Target: cold shock protein from Desulfobacterales (possibly one domain of a longer protein): MSNGIVKWFSESKGFGFIEHAGGGKDVFVHHSGINASGFKVLNEGDHVSFDIEDGPKGPSAANVTVI
Starting design, a nanobody numbered straight through from its first residue: DVQLVESGGGLVQPGGSLRLSCAASGRSISTDNMGWFRQAPGKEREFVVAISSGGKTIDAVSLEGRFTISRDNAKNTVYLQINSLRPEDTAVYYCASGRVDYLRALAYEEAYDYWGQGTLVTVSS

In silico complex, binder last:
Amino acid sequence: MSNGIVKWFSESKGFGFIEHAGGGKDVFVHHSGINASGFKVLNEGDHVSFDIEDGPKGPSAANVTVI
Amino acid sequence: DVQLVESGGGLVQPGGSLRLSCAASGRSISTDNMGWFRQAPGKEREFVVAISSGGKTIDAVSLEGRFTISRDNAKNTVYLQINSLRPEDTAVYYCASGRVDYLRALAYEEAYDYWGQGTLVTVSS
Repeated sequence: MSNGIVKWFSESKGFGFIEHAGGGKDVFVHHSGINASGFKVLNEGDHVSFDIEDGPKGPSAANVTVI
Repeated sequence: DVQLVESGGGLVQPGGSLRLSCAASGRSISTDNMGWFRQAPGKEREFVVAISSGGKTIDAVSLEGRFTISRDNAKNTVYLQINSLRPEDTAVYYCASGRVDYLRALAYEEAYDYWGQGTLVTVSS
């Protein structure tokens, strides 16, 4: 499990990027990876917890939860 | 309504070069981000290269810089220059247009609102 801050998210496009707390490249997030019990959108500056999964286009965030 | 029409595909020899065109209609592309994607038989569609409305470019690292995007706003057209062609470059090439304001997002299909029908490039083996 990782923590980060939402860098950019488009509600209309349903995806965005999370700045990893440990540094490195930003992590892609698709709205389907947002925790089902929360909103399916994120806002720039949200603090989140998430898991990193391998995806077809590289690592992506899963189980993203606003904390 | 916005339409994107790709052209310039065909059969080419390995090691050759090819320039694809994407003619836009329905609005000026000067305020759009433009991207190229490709889909080889039996594979997922993949990002090739994109150019922002401000002229910044991003390309797929795995393609080793062989693919260059340019735009000609006066002709409302975007181009893909493909150099050092290889058989694995055989694919349908798609042009796309969108307006998201985050450069890294242009590598993702979700960033684009309009898509062309594609043009087939076949590189002989």

Every structure and every outcome below is computed from modelled interfaces; none has been measured in an experiment.

## Y108→E

Is the Y108→E mutant predicted to bind the target worse than its parent, the starting design? Yes, worse. Y108 sits in CDR3, the nanobody's third binding loop, and in the parent its aromatic ring rests against the target's F17 and F28. With E108 the model no longer settles on a dependable binding arrangement, so no new contacts can be read. A likely reason is that a charged side chain is a poor match for two greasy phenylalanines. The starting design remains the parent.

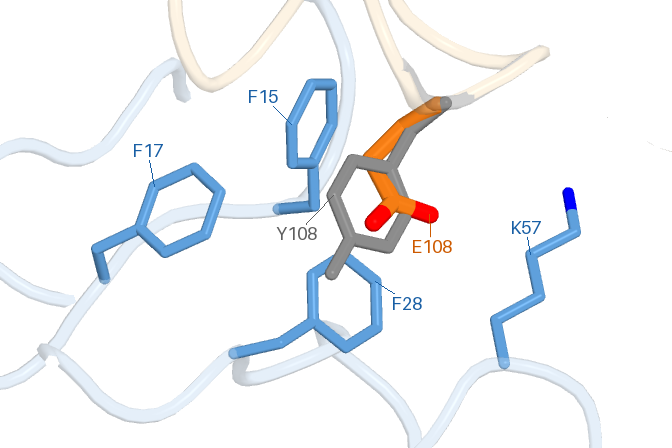
Close-up of Y108→E, modelled onto the parent's pose, with the old side chain in gray, the new one in orange and target residues F15, F17, F28 and K57 in blue. Throughout, dashed lines are the polar contacts of just the one model drawn; the text follows the consensus of the predictions, so the two can differ.

## E110→W + A111→Q

Relative to the parent, would E110→W + A111→Q be expected to raise or lower binding? Lower it, and by a large margin, according to the prediction. Both residues are in CDR3. In the parent, E110 lies against the target's F15, while A111 makes only slight contact with K13 and F15. In the mutant neither position has a reliable placement. Both replacements are larger than what they replace, so crowding may be the trouble, but the pair can't tell us which one matters. The parent is unchanged.

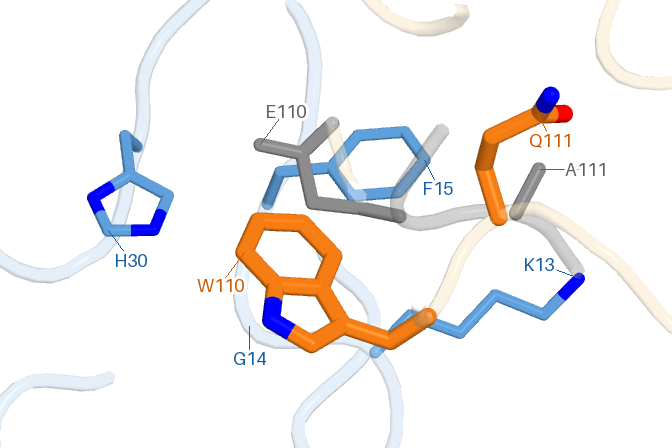
Close-up of E110→W + A111→Q with target residues K13, G14, F15 and H30.

## V100→P + D101→N

Does V100→P + D101→N bring about stronger predicted binding than the parent's? No, binding weakens greatly in the model. These neighbors sit early in CDR3. V100 packs against the target's W8 and K13, and D101 hydrogen-bonds to W8. Once both are replaced, the model can't place the loop with confidence. Proline stiffens a backbone, which may upset the loop at position 100, but the contacts don't separate its effect from that of N101. Neither replacement is kept.

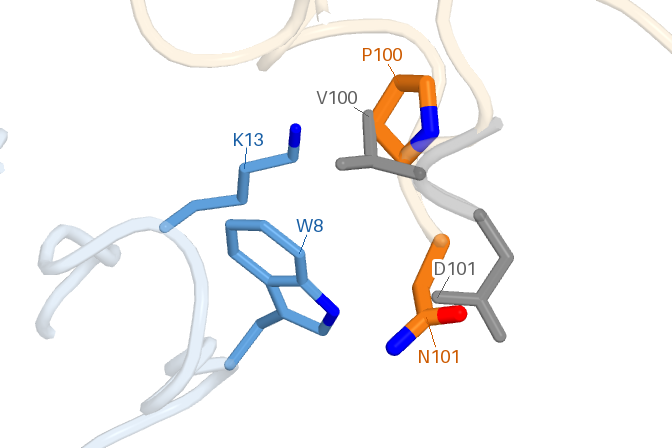
Close-up of V100→P + D101→N, modelled onto the parent's pose, with target residues W8 and K13.

## R104→S + A111→V

Worried that R104→S + A111→V might wreck binding? There is some cause: binding is predicted to worsen. In the parent, R104 in CDR3 lies against the target's D26 and forms a salt bridge with it. A111 has only a light touch on K13 and F15. The mutant yields no trustworthy arrangement at either position. Serine carries no positive charge to pair with D26, which probably contributes, though V111 came along and its share is unknown. The parent carries on as before.

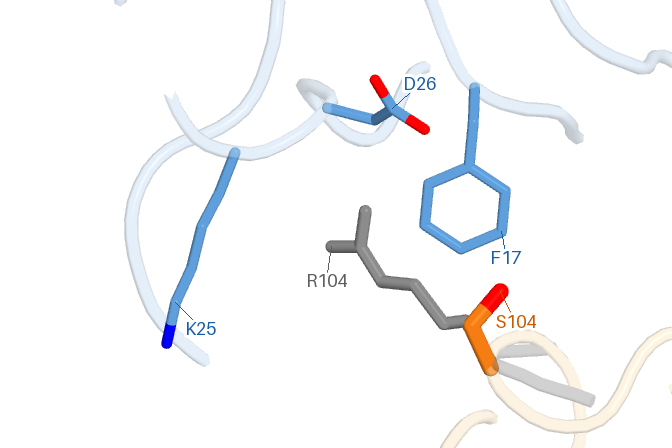
Close-up of R104→S, modelled onto the parent's pose, with target residues F17, K25 and D26.

## A105→L

Is the A105→L mutant going to bind the target worse, as far as the model can tell? Yes, far worse. A105 is a small CDR3 residue tucked against the target's W8 and F15. Leucine is greasy too, yet with it in place the predicted binding arrangement becomes uncertain. Since this is a lone replacement, the drop belongs to it. The probable reason is size: the space beside W8 and F15 seems to suit a small side chain and not a larger one. A105 stays in the parent.

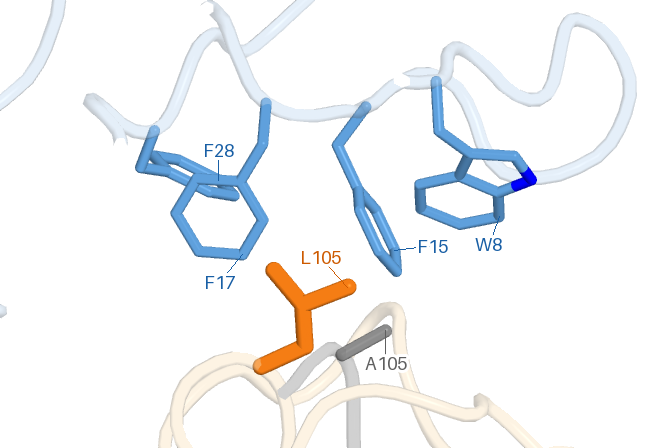
Close-up of A105→L with target residues W8, F15, F17 and F28.

## Y108→L + Y112→W

Relative to the parent, would Y108→L + Y112→W be expected to raise or lower binding? Neither; the prediction leaves it about the same. L108 keeps the packing on the target's F17 and F28 that Y108 had, and adds F15. At position 112, also in CDR3, tyrosine and tryptophan alike make only marginal contact with K13. Leucine is hydrophobic, as much of tyrosine's ring is, which may be why the swap is tolerated. With no gain to show, the pair isn't carried forward.

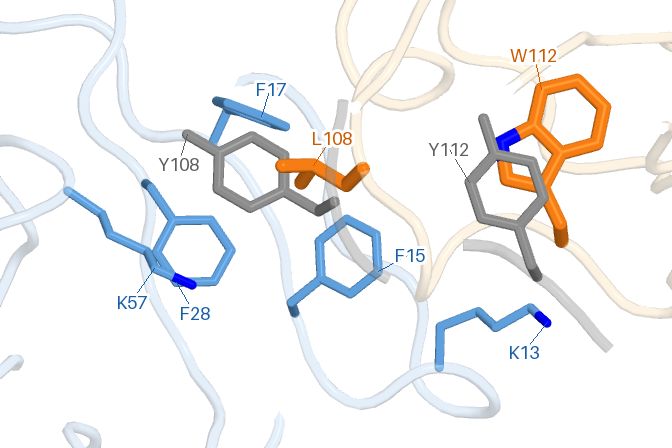
Close-up of Y108→L + Y112→W with target residues K13, F15, F17, F28 and K57.

## E110→D + Y112→F

Does E110→D + Y112→F bring about stronger binding than the parent's? No, predicted binding falls sharply. E110 packs on the target's F15 in the parent, and Y112 only grazes K13. Both replacements look mild on paper, yet the mutant has no well-defined predicted pose. Aspartate is one carbon shorter than glutamate, so it may not cover F15 as well. Still, the two changes were made together, and the contacts can't divide the blame. The parent keeps E110 and Y112.

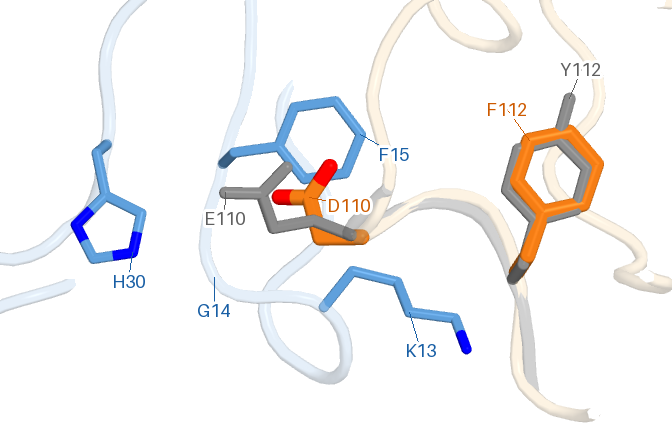
Close-up of E110→D + Y112→F, modelled onto the parent's pose, with target residues K13, G14, F15 and H30.

## A105→Y + Y108→T

Should A105→Y + Y108→T cause concern about binding? Yes, a large loss is predicted. A105 nestles against the target's W8 and F15, and Y108 covers F17 and F28. The mutant puts a bulky ring at the first position and a small, polar side chain at the second, and the model finds no arrangement it can stand behind. Too much bulk at 105 is a plausible cause, as is too little greasy surface at 108; the pair doesn't say which weighs more. Both are dropped.

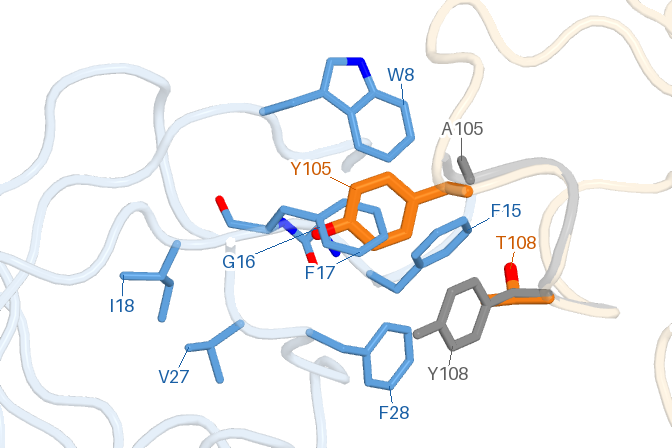
Close-up of A105→Y + Y108→T, modelled onto the parent's pose, with target residues W8, F15, G16, F17, I18, V27 and F28.

## R104→L + Y108→D

Is the R104→L + Y108→D mutant predicted to bind the target worse? Yes, much worse. The parent has R104 in a salt bridge with the target's D26, and Y108 against F17 and F28. The mutant removes a positive charge from the first site and brings a negative one to the second, and its binding arrangement can't be predicted with confidence. Each side chain now seems mismatched to its surroundings, though their separate contributions remain unknown. The parent stands.

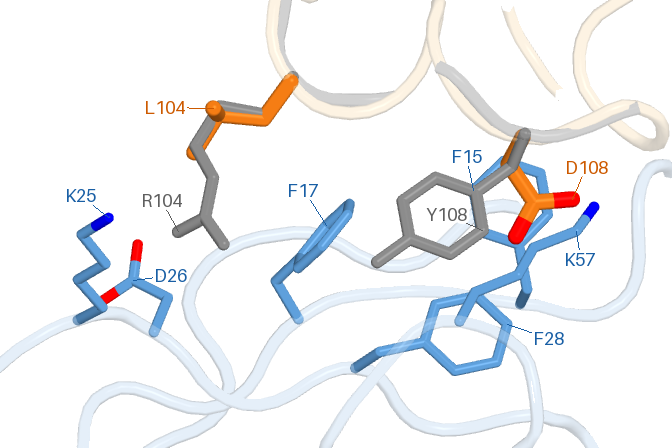
Close-up of R104→L + Y108→D, modelled onto the parent's pose, with target residues F15, F17, K25, D26, F28 and K57.

## E110→D + D113→F

Relative to the parent, would E110→D + D113→F be expected to raise or lower binding? Lower it, most likely. D113, near the end of CDR3, forms a salt bridge with the target's K13, while E110 packs on F15. Neither new side chain has a dependable position in the model. Phenylalanine has no charge to offer K13, which may account for part of the loss, but D110 is present too and could be responsible for some of it. Nothing is carried forward.

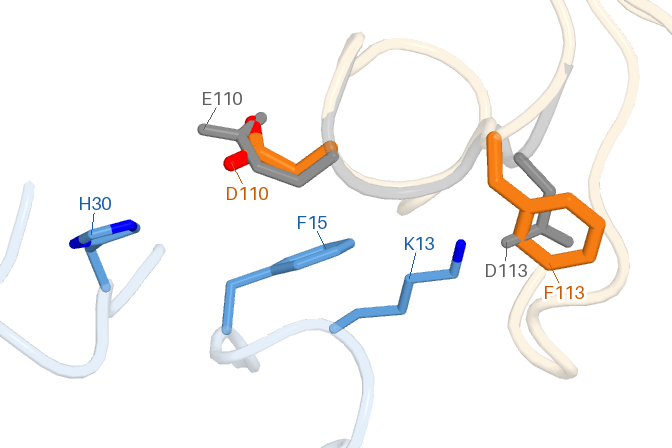
Close-up of E110→D + D113→F with target residues K13, F15 and H30.

## Y102→V + R104→L

Does Y102→V + R104→L bring about stronger predicted binding than the parent's? No, binding weakens. Y102 is a busy CDR3 residue: it packs on the target's K7, W8 and F17 and hydrogen-bonds to D26. R104 has its salt bridge with D26 as well. The mutant's contacts can't be read reliably. Valine and leucine have no polar group in their side chains to engage D26, a likely handicap, although the pair leaves open which loss counts more. Y102 and R104 both stay.

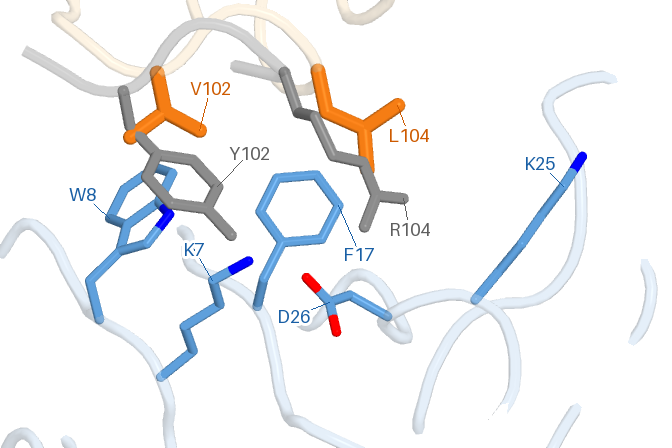
Close-up of Y102→V + R104→L with target residues K7, W8, F17, K25 and D26.

## D101→S + R104→K

Might D101→S + R104→K wreck binding? It seems not; predicted binding is about the same. S101 keeps the hydrogen bond to the target's W8 that D101 made. K104 keeps the salt bridge with D26, though it loses the packing that R104 had there. Serine is still polar and lysine still positive, so the preserved chemistry probably explains the flat result. The parent isn't improved upon, and so it keeps D101 and R104.

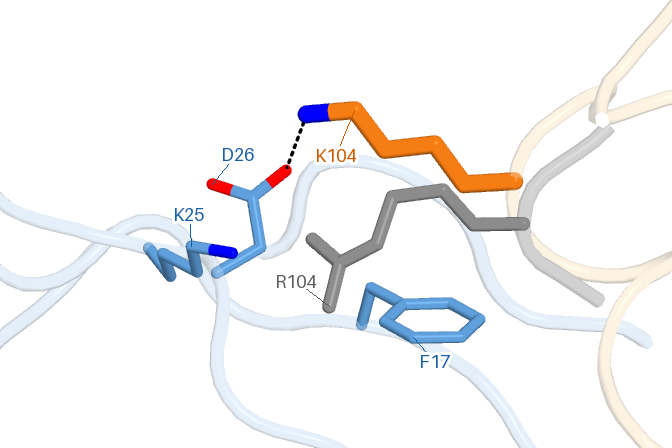
Close-up of R104→K with target residues F17, K25 and D26.

## A107→M + E110→L

Is the A107→M + E110→L mutant going to bind the target worse, by prediction? No, better. Position 107, in CDR3, has no steady contact with the target before or after. At 110, glutamate packs on F15, whereas leucine packs on both F15 and F28. An uncharged, greasy side chain probably suits those two rings better. The gain comes even though R104 loses its salt bridge with D26, and M107's share of it is unclear. Both replacements are carried forward in a new parent.

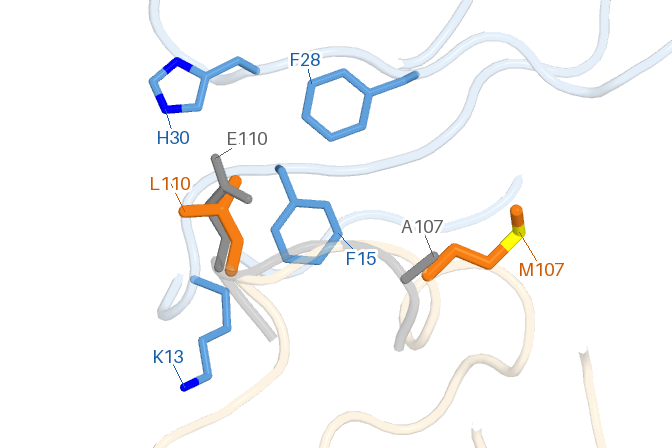
Close-up of A107→M + E110→L with target residues K13, F15, F28 and H30.

## Y102→Q

Relative to this new parent, would Y102→Q be expected to raise or lower binding? Raise it, most likely. Q102 keeps the hydrogen bond to the target's D26, adds one to W8, and still packs on W8 and F17, giving up only K7. Around it, V100 gains packing on F15, and R104's side chain gains hydrogen bonds to the backbone of K57 and P59. In exchange, A105 loses W8 and Y108 loses F17. Glutamine's polar amide probably helps by hydrogen-bonding while still covering the aromatics. Q102 joins the parent.

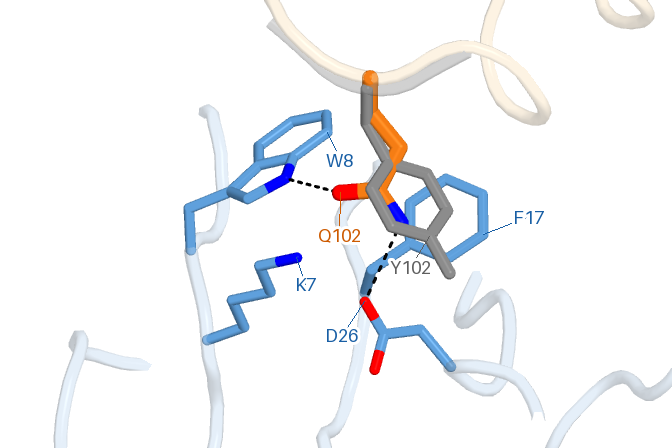
Close-up of Y102→Q, with the old binder laid onto the new pose, and target residues K7, W8, F17 and D26.

## M107→A + L110→E

Does M107→A + L110→E bring about stronger binding than the parent's? No, the model predicts a steep drop. This mutant restores the starting residues at both positions, but now alongside Q102. In the parent, M107 packs on the target's K57 and its backbone hydrogen-bonds to that residue, while L110 packs on F15. After the change, no clear binding arrangement emerges. Returning a charge to the site beside F15 may be part of the reason; the loss of methionine may be another. M107 and L110 stay.

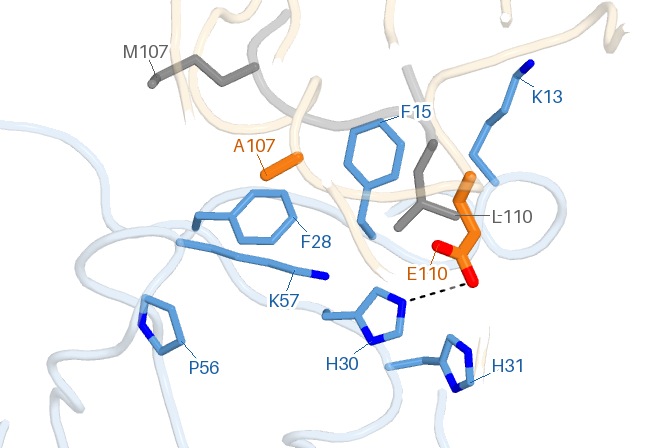
Close-up of M107→A + L110→E with target residues K13, F15, F28, H30, H31, P56 and K57.

## L110→K

Should L110→K raise worries about binding? Yes, it is predicted to be far worse. L110 packs on the target's F15, and with lysine there the model loses its confident placement. This replacement stands alone, so the drop can be assigned to position 110. Lysine is long enough to reach, but its charged end is probably unwelcome beside an aromatic ring, and the target's own K13 is close to this region. The parent keeps L110.

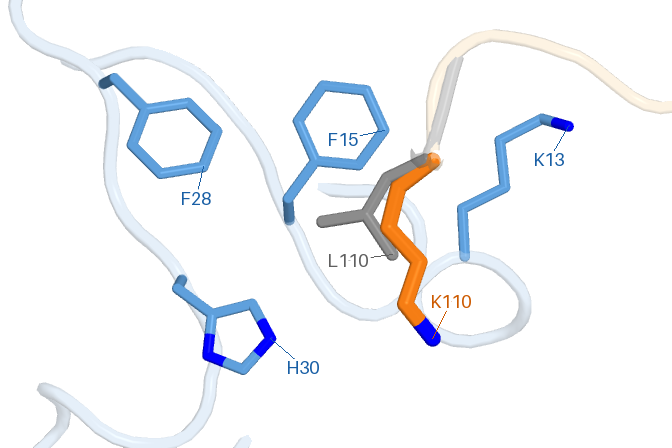
Close-up of L110→K, modelled onto the parent's pose, with target residues K13, F15, F28 and H30.

## N33→D + D101→P

Is the N33→D + D101→P mutant predicted to bind the target worse? No, better. N33 lies in CDR1, the first binding loop, and has no steady target contact as either asparagine or aspartate. D101 has none in this parent either, but P101 packs on the target's W8. A105 regains its packing on W8, and A111's backbone gains a hydrogen bond to K13. Swapping a charged side chain for a nonpolar one probably favors the contact with W8, though D33's part can't be ruled out. Both replacements are carried forward.

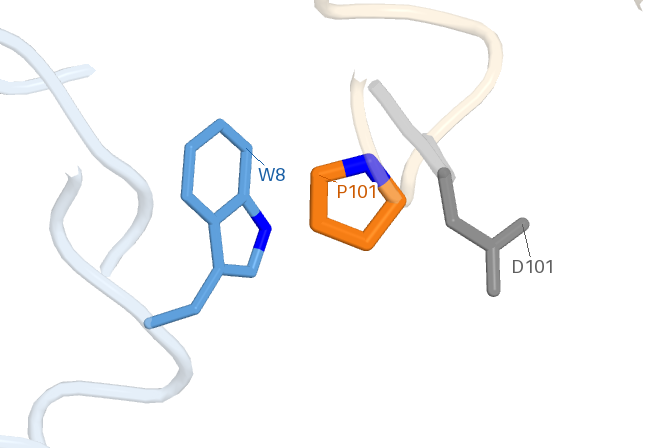
Close-up of D101→P with target residue W8.

## What this target wants from a binder

The last parent is the overall best, predicted to bind far better than the starting design. It carries N33→D, D101→P, Y102→Q, A107→M and E110→L.

Final design: DVQLVESGGGLVQPGGSLRLSCAASGRSISTDDMGWFRQAPGKEREFVVAISSGGKTIDAVSLEGRFTISRDNAKNTVYLQINSLRPEDTAVYYCASGRVPQLRALMYELAYDYWGQGTLVTVSS

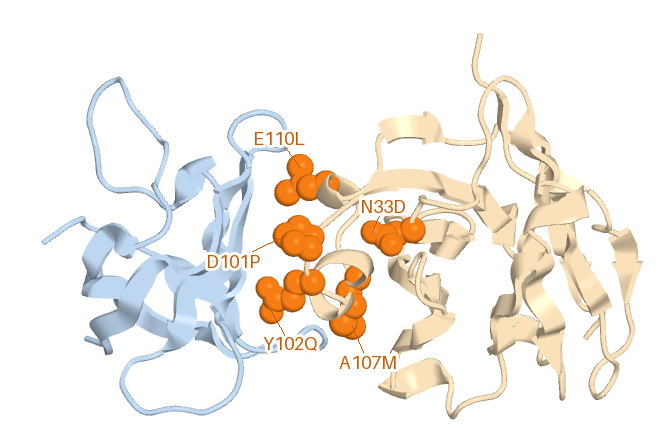
The whole final complex, with the target in pale blue, the binder in pale orange and the side chains that differ from the start as orange spheres.

The predicted interface is carried by CDR3, which meets a target surface of aromatic rings (W8, F15, F17, F28) edged by charged residues (K13, D26, K57).

Over the rings, the predictions favor greasy side chains at binder positions 108 and 110. At 108, tyrosine works and leucine seems tolerated, while glutamate alone does harm. At 110, leucine is favored and lysine alone is very costly; the starting glutamate was workable only in its original setting. Position 105 should stay small: leucine alone is badly tolerated, and tyrosine fails in company. Position 102 favors glutamine, which pairs hydrogen bonds to W8 and D26 with packing on W8 and F17. Proline at 101 looks favorable against W8, though it arrived with D33.

At the edges, the predictions favor a positive charge at 104, near D26, and a negative one at 113, facing K13. Both lessons are softer, because every loss there came with a second replacement. So did the losses at 100 and 111, where keeping valine and alanine is the cautious choice. Methionine at 107 touches K57 in the final model, but its own value was never isolated.

What to avoid, on these predictions, is charge pressed against the phenylalanines, bulk at 105, and the loss of polar or charged partners for D26 and K13.